The target was an outer membrane protein from Veillonella, possibly a single domain of it, with this sequence: MNFKKNLAALAVIGTIGLGAASAANVGVVNMAQVMQAYPGYGAIQMQAQKVEQEYAPKLQKLETEINAIKDEKAKQDAIDKKYAPVAQKYNEEMNKIFAPVDAKIQEKLDQVRAQKNLPFIVANPTVIVSIEPNSTAENVTDDVIALLK

The starting binder was a 72-residue minibinder: SDRILYLKYLIKQLKEVIENVDDEDIQTFEEALESVESALEDLEENGSLDDDVAFNVGYAARYIMRYIQKNQ

Predicted complex (target, then binder):
Amino acid sequence: MNFKKNLAALAVIGTIGLGAASAANVGVVNMAQVMQAYPGYGAIQMQAQKVEQEYAPKLQKLETEINAIKDEKAKQDAIDKKYAPVAQKYNEEMNKIFAPVDAKIQEKLDQVRAQKNLPFIVANPTVIVSIEPNSTAENVTDDVIALLK
Amino acid sequence: SDRILYLKYLIKQLKEVIENVDDEDIQTFEEALESVESALEDLEENGSLDDDVAFNVGYAARYIMRYIQKNQ
């Protein structure tokens, strides 16, 4: 990204982006609804359930053991050395299942964002704690789903 | 009960990632952090998570994993 090294382009973009306050139309999306509408979601759910069935007992057993540790340093050591590796592997296995679906959904989110000229789309609107007056929120869930069919 | 420690683990990972990401990625991880923090509050208060909340937690966990793998 060399945009900052182009002084003329930076001056124009920097003026617009440096404290220029303007209304924005932002997108909001329900990711669970998008995922449920994804073709083949049932097969993905079945694969994810197998990972859950393998890892849920391991994680619960470790949580029970760790919560019984009274010394805070020993508890943190057990989290770092026992819990974290299992949680990481659980996340890795889930990521193998969902990465292709997540990538396709991201592609369609980017397409909808560009088509509607939105600066961003958020899944959790509570992260928007301040926005310019007269800004709008547009629910783009159905737009994304239409592109996945 | 069932996953309180898991959510705390994710929150710790998210806070560490946010300290190290470039400015262009911060919003994505701050959204993920807020989602997981809200999920922890819901789980502690209600004993369970709504399906939409659980999905956002799963999404956040996968996004963290992909970011860490790409930057190691």
């Amino acid at each position: 990204m060399n945009f900052k090294k182009n002084l003329a382009a930076l001056a124009v973009i920097g003026t617009i982006g440096l404290g220029a306050a303007s209304a924005a139309n932002v997108g909001v999306v329900n990711m669970a609804q998008v995922m449920q509408a994804y073709p083949g979601y049932g097969a993905i759910q079945m694969q994810a359930q197998k990972v859950e069935q393998e890892y849920a007992p391991k994680l619960q057993k470790l949580e029970t053991e760790i919560n019984a540790i009274k010394d805070e340093k020993a508890k943190q050591d057990a989290i770092d050395k026992k819990y974290a590796p299992v949680a990481q592997k659980y996340n890795e296995e889930m990521n193998k299942i969902f990465a292709p679906v997540d990538a396709k959904i991201q592609e369609k989110l980017d397409q909808v964002r560009a088509q509607k000229n939105l600066p961003f789309i958020v899944a959790n609107p509570t992260v928007i704690v301040s926005i310019e007056p007269n800004s709008t929120a547009e629910n783009v869930t159905d737009d994304v789903i239409a592109l996945l069919k | 009960s069932d996953r309180i420690l898991y959510l705390k683990y994710l929150i710790k990972q998210l806070k560490e990632v946010i300290e190290n990401v470039d400015d262009e990625d911060i919003q994505t991880f701050e959204e993920a952090l807020e989602s997981v923090e809200s999920a922890l509050e819901d789980l502690e208060e209600n004993g369970s998570l709504d399906d939409d909340v659980a999905f956002n937690v799963g999404y956040a966990a996968r996004y963290i994993m992909r970011y860490i793998q790409k930057n190691q």

The site lay mostly on the target's helices. On the binder's first helix, L5, Y6 and Y9 rested against a stretch of the target from E63 to N91, flanked by salt bridges from binder R3 to target E52 and from binder K12 to target D80. The second helix, chiefly through E31, met target residues V122 to V127. The third laid F55 and Y59 against target M31, A32 and M35, and M65, R62 and R66 along the target from N91 to D102.

All structures and binding outcomes here were computed with a model, and none was measured. Each design made one substitution in the parent, meaning the best binder up to that point.

Where L5F was made, in the first helix, predicted affinity slipped. Leucine had nestled among target E63, I66, I79 and Y83, with its backbone hydrogen-bonded to E63. Phenylalanine kept those neighbors and reached target N67, but the hydrogen bond disappeared. The rigid ring may have displaced the backbone without offering enough in return.

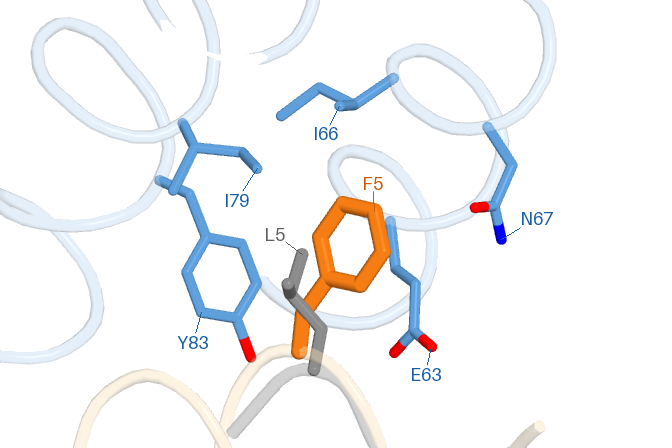
L5F beside target E63, I66, N67, I79 and Y83, with the old side chain in gray, the new one in orange and target residues in blue. Only one of the repeated predictions is pictured each time, with dashes for its possible hydrogen bonds; the text counts only contacts that most of the models share.

The L5M design was compared with the parent, and its modelled binding was equivalent. Methionine reproduced leucine's contacts, including the backbone hydrogen bond to target E63. A flexible hydrophobic chain of similar size seemed to suit this patch equally well, and the parent kept leucine.

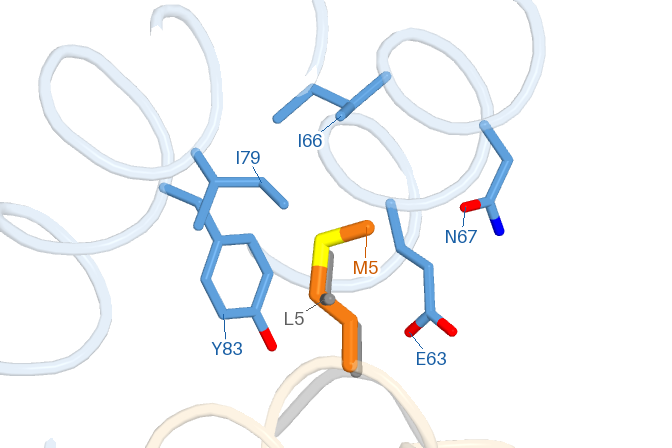
L5M with target E63, I66, N67, I79 and Y83.

Computationally, the binder carrying R62V, in the third helix, bound far less well than the parent. Arginine had lain along target N95 and F98 and formed a salt bridge with D102. Short, uncharged valine retained only F98. The binder also shifted, and its E31, F55 and R66 lost contacts with target V127, A32 and D102, respectively, suggesting that arginine helped position the whole interface.

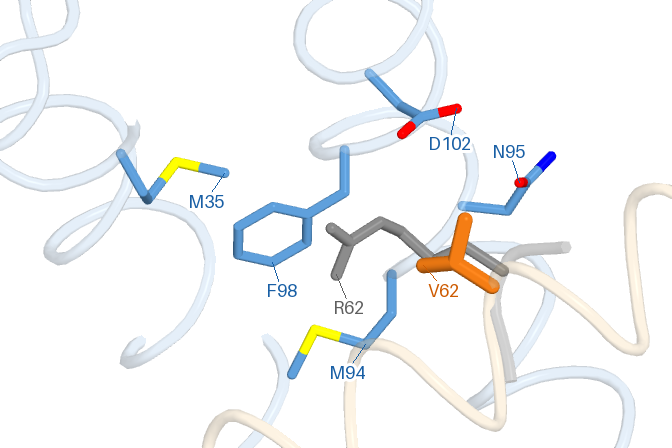
R62V with target N95, F98 and D102.

For F55D, also in the third helix, the prediction was essentially unchanged binding. Phenylalanine had covered target A32 and M35, whereas aspartate, poorly matched to such nonpolar neighbors, made no lasting contact. The binder moved, its R3 gaining a hydrogen bond to target Y90 and its E31 leaving target V127. Either the ring contributed little or the rearrangement compensated.

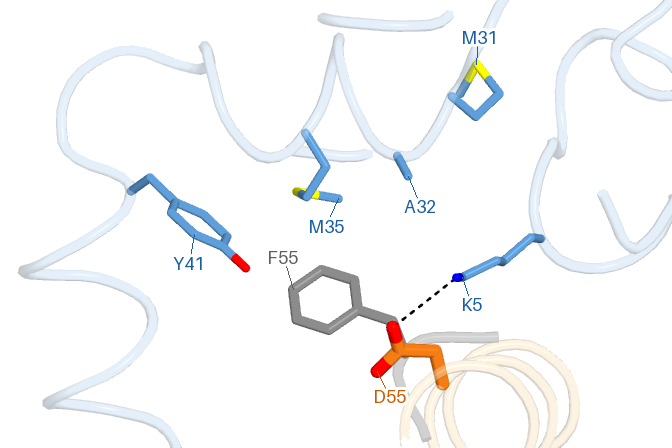
F55D with target M31, A32 and M35.

The L5Y design behaved in the model as the parent's equal. Like phenylalanine, tyrosine kept leucine's nonpolar contacts and lost the backbone hydrogen bond to target E63. However, it also hydrogen-bonded to target N67, and binder Y6 gained contact with target Y83. These additions may explain why one aromatic ring was tolerated here when the other was not.

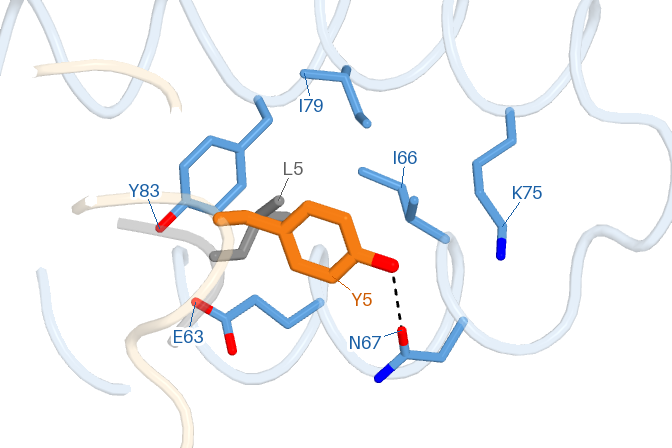
L5Y with target E63, I66, N67, I79 and Y83.

Predicted binding after E24D, in the second helix, remained comparable. Neither glutamate nor aspartate engaged the target consistently, so shortening the side chain while keeping its charge gave the interface little to respond to.

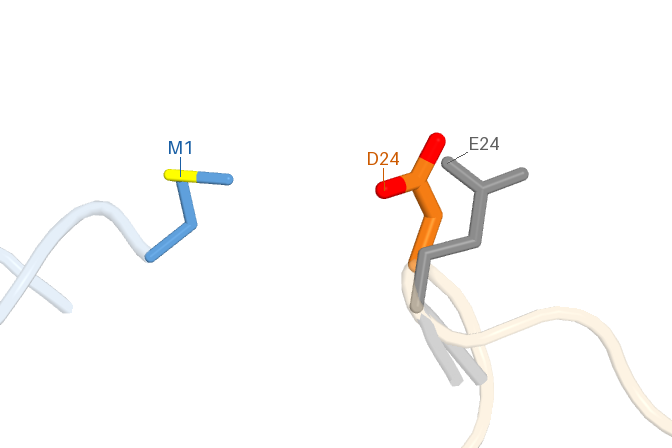
E24D with target M1.

With R62Q, computed affinity fell steeply. Glutamine is polar and fairly long, but lacks the charge that arginine had paired with target D102. The model could not place this binder reliably, so its contacts could not be read, though polarity alone appeared insufficient.

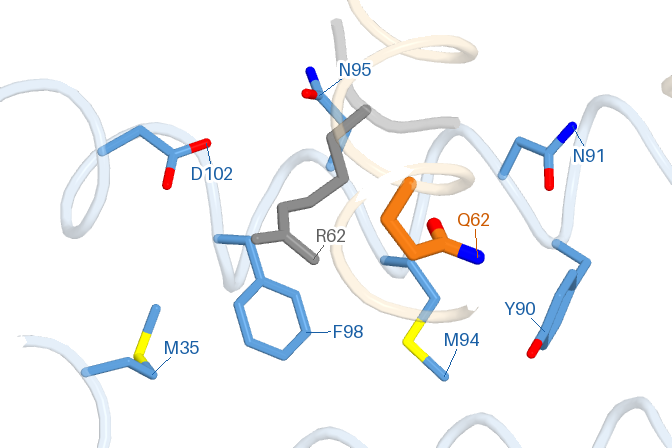
R62Q with target N95, F98 and D102.

The R3F design, altered in the loop before the first helix, was predicted to match the parent. The salt bridge to target E52 gave way to nonpolar contact with target A56 and L59, and the binder shifted. One kind of interaction apparently stood in for the other, so not every salt bridge was indispensable.

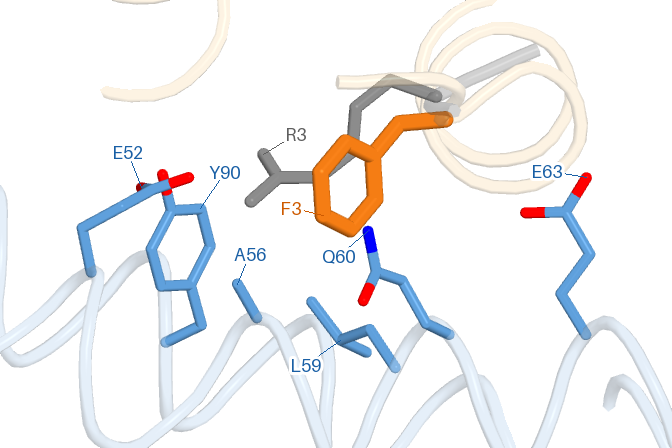
R3F with target E52, A56 and L59.

In the calculations, the binder carrying I4R, in the first helix, bound comparably to the parent. Isoleucine had only grazed target E63, and arginine did the same. Opposite charges were now close, but no salt bridge formed, and the substitution was not kept.

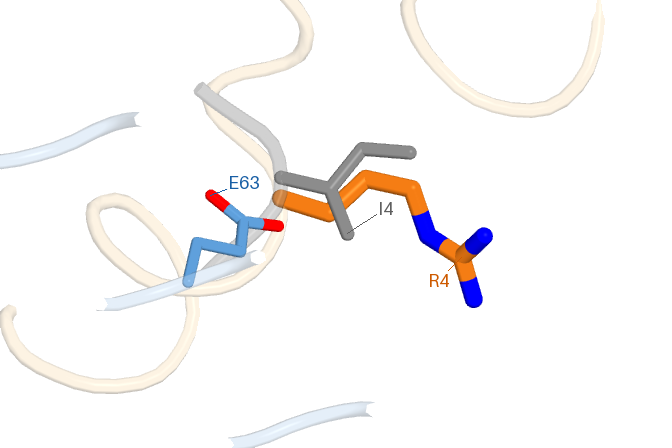
I4R with target E63.

For F55V, the prediction was improved binding. Valine kept the contact with target A32 and gave up M35, which binder Y59 now touched. Since aspartate had also been tolerated, the ring looked dispensable, and a compact hydrophobic residue may have preserved useful contact while leaving Y59 room to settle. This design became the parent.

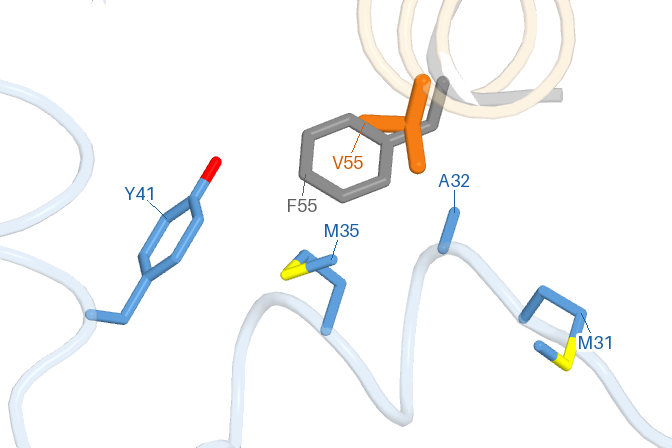
F55V with target M31, A32 and M35.

The D2T design, changed in the opening loop, was modelled as equivalent to its new parent. Aspartate had brushed target Q60, and threonine sat against it more fully. Neither that contact nor the removal of a negative charge near target E63 made an appreciable difference.

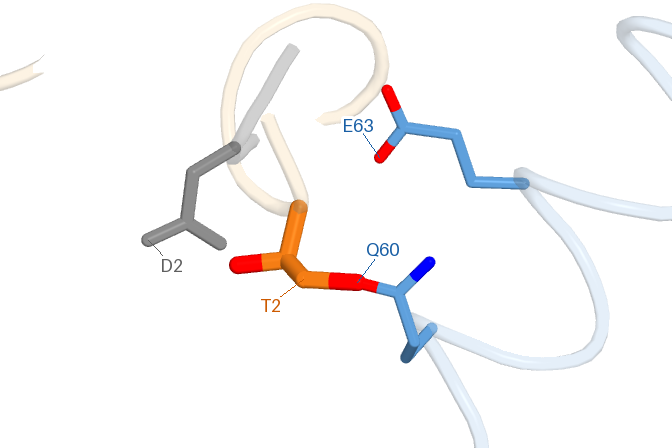
D2T with target Q60 and E63.

Computed binding after E34T, in the second helix, stayed about level. Glutamate had leaned on target V127, while the shorter threonine found no stable partner. That contact seemed to be worth little, perhaps because a charged side chain gains little from a nonpolar neighbor.

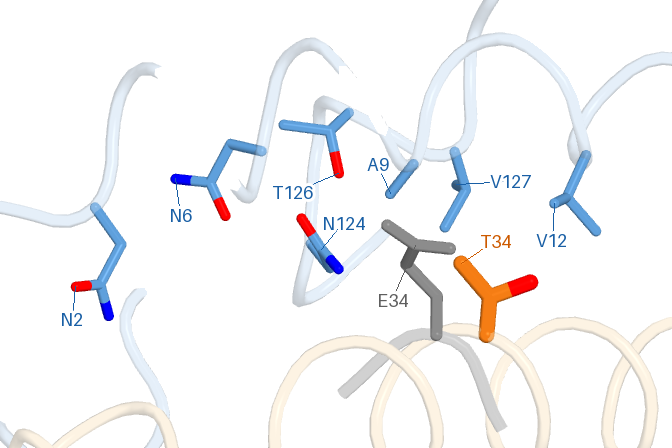
E34T with target N124, T126 and V127.

Where E34A was made, predicted affinity was preserved. Alanine only skimmed target N124 and V127, and binder D52 picked up contact with target A32. Two smaller residues had now served as well as glutamate, marking position 34 as peripheral. The parent was unchanged.

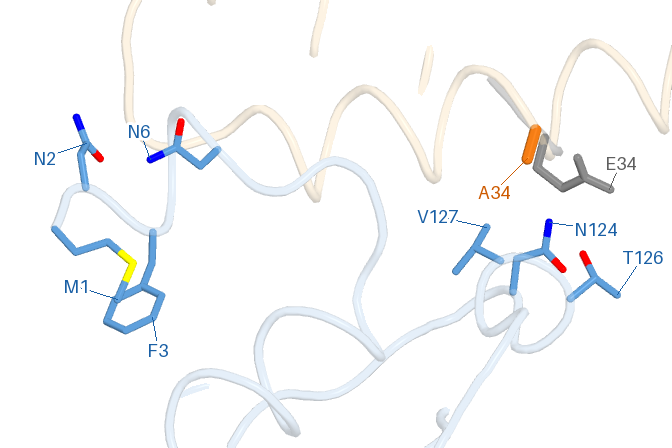
E34A with target N124, T126 and V127.

The R62F design was set against the parent, and its modelled binding was much worse. An aromatic ring might in principle have replaced arginine's contact with target F98, but it could not form the salt bridge to D102. No dependable arrangement of the complex emerged, and hydrophobic bulk seemed no replacement for charge.

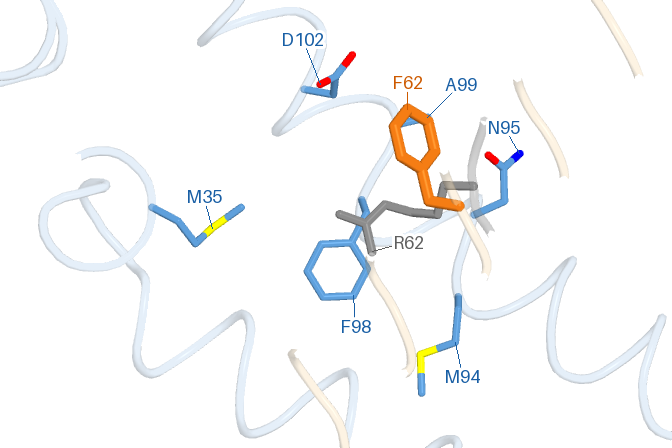
R62F with target N95, F98 and D102.

Computationally, the binder carrying R62S fell far short of the parent. Serine had neither the length to lie along target N95 and F98 nor the charge to pair with D102, and the binder's placement was again uncertain. The four replacements differed in size and polarity, but all removed the positive charge, the likeliest common cause.

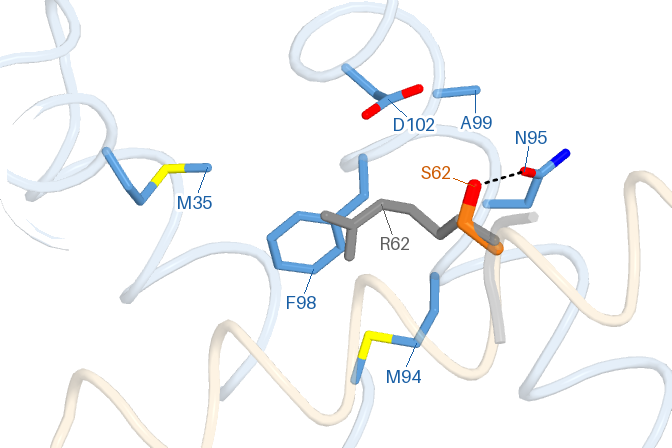
R62S with target N95, F98 and D102.

For M65V, in the third helix, the model indicated stronger binding. Valine touched the same target residues as methionine had: N91, E92 and N95. Elsewhere, binder Q27 gained a hydrogen bond to the backbone of target I121, and binder E34 left target V127. The local contacts did not explain the gain, although a shorter side chain may have let the binder seat differently. This design, carrying F55V and M65V, became the parent.

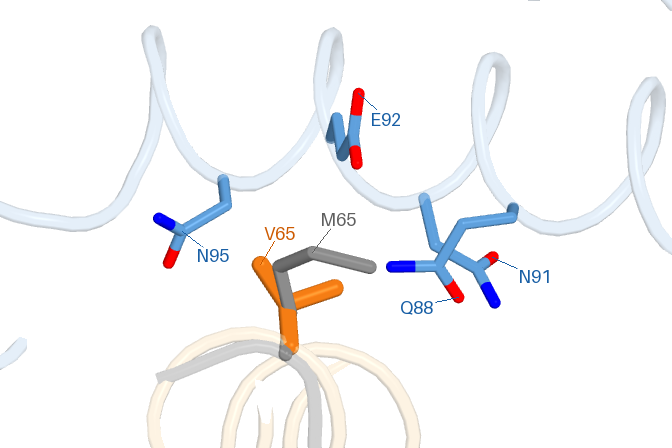
M65V with target N91, E92 and N95.

The Y59V design, another change to the third helix, behaved in the model much like the parent. Tyrosine had hydrogen-bonded to the backbone of target M31 and touched M31, M35 and D102, whereas valine only just reached M35. Binder Q27 also lost its hydrogen bond. New contacts may have offset these losses: binder V55 met target M31, E34 returned to target V127, and S35 hydrogen-bonded to target N124. Tyrosine stayed.

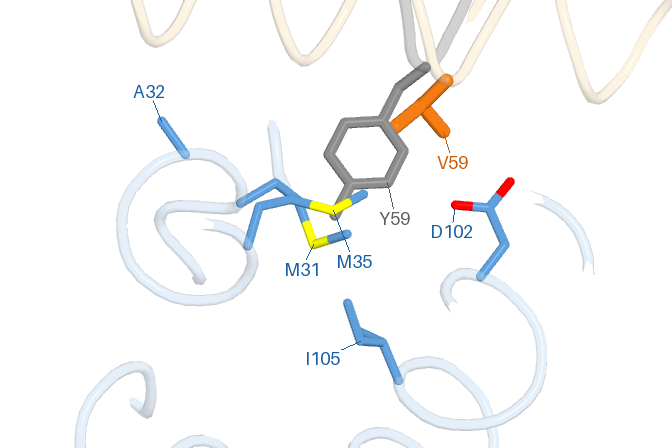
Y59V with target M31, M35 and D102.

Predicted binding after Y6P, in the first helix, deteriorated sharply. Tyrosine had rested against target A87, Y90 and N91, hydrogen-bonding to N91 and, through its backbone, to Y83. Proline touched Y83, A87 and Y90 but made neither bond, and the binder adopted a different orientation. Proline lacks a backbone NH and can distort helices, so the cost could have come from the altered backbone, the missing side chain or both.

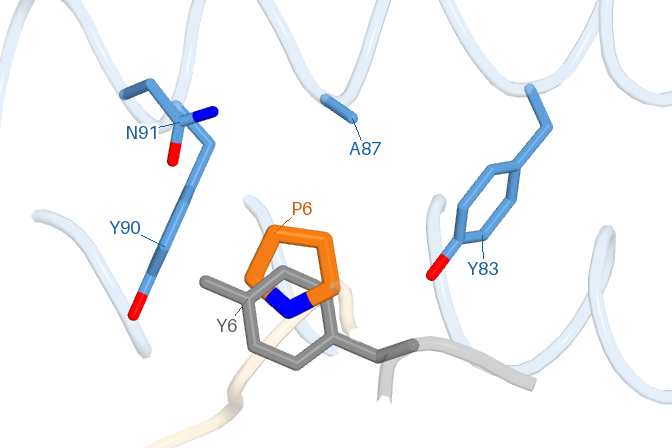
Y6P with target Y83, A87, Y90 and N91.

With R66E, in the third helix, computed affinity dropped. Glutamate kept arginine's hydrogen bond to target N95 but lost the contact and salt bridge with D102, whose negative charge probably repelled it. On the second helix, binder Q27 and E31 also lost their hydrogen bonds to the backbones of target I121 and A123, and E31 left target V122.

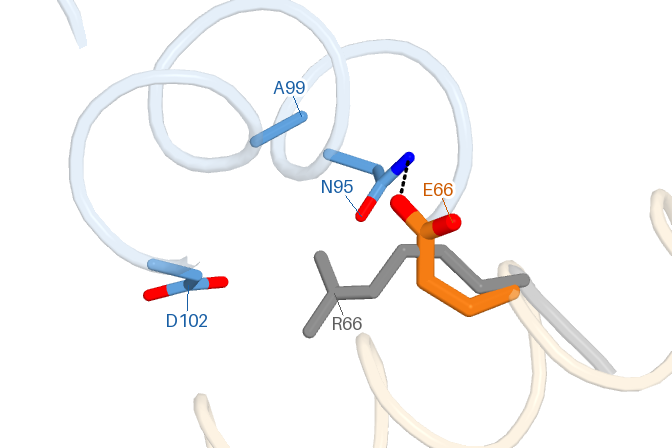
R66E with target N95, A99 and D102.

The best design overall carried F55V and M65V. It was predicted to bind better than the starting binder, with a confidently modelled interface, and had this sequence: SDRILYLKYLIKQLKEVIENVDDEDIQTFEEALESVESALEDLEENGSLDDDVAVNVGYAARYIVRYIQKNQ

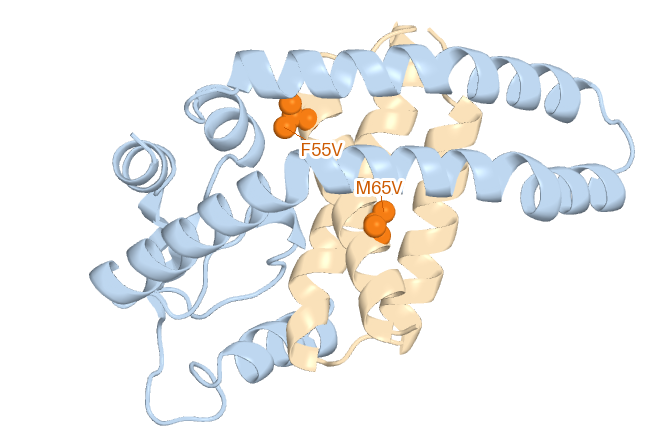
The final complex, with the target in pale blue, the binder in pale orange and the side chains that differ from the start as orange spheres.

Above all, the predictions favored positive charge facing target D102. Arginine at binder position 62, which also lay along target N95 and F98, tolerated none of the replacements tried, and arginine at 66 was preferred to an acidic residue. Nearby, they favored compact, hydrophobic valine at binder positions 55 and 65, against target A32 and against N91, E92 and N95, respectively.

On the first helix, they favored keeping tyrosine at position 6, with its hydrogen bonds to target Y83 and N91, and placing leucine, methionine or tyrosine at position 5, beside target I66, I79 and Y83. Binder positions 2, 3, 4, 24, 34 and 59 accepted the substitutions tried, while Y9, K12, Q27 and E31 made contacts that were never tested directly. The changes to avoid, on these predictions, were an uncharged residue at 62, a negative charge at 66, proline at 6 and phenylalanine at 5.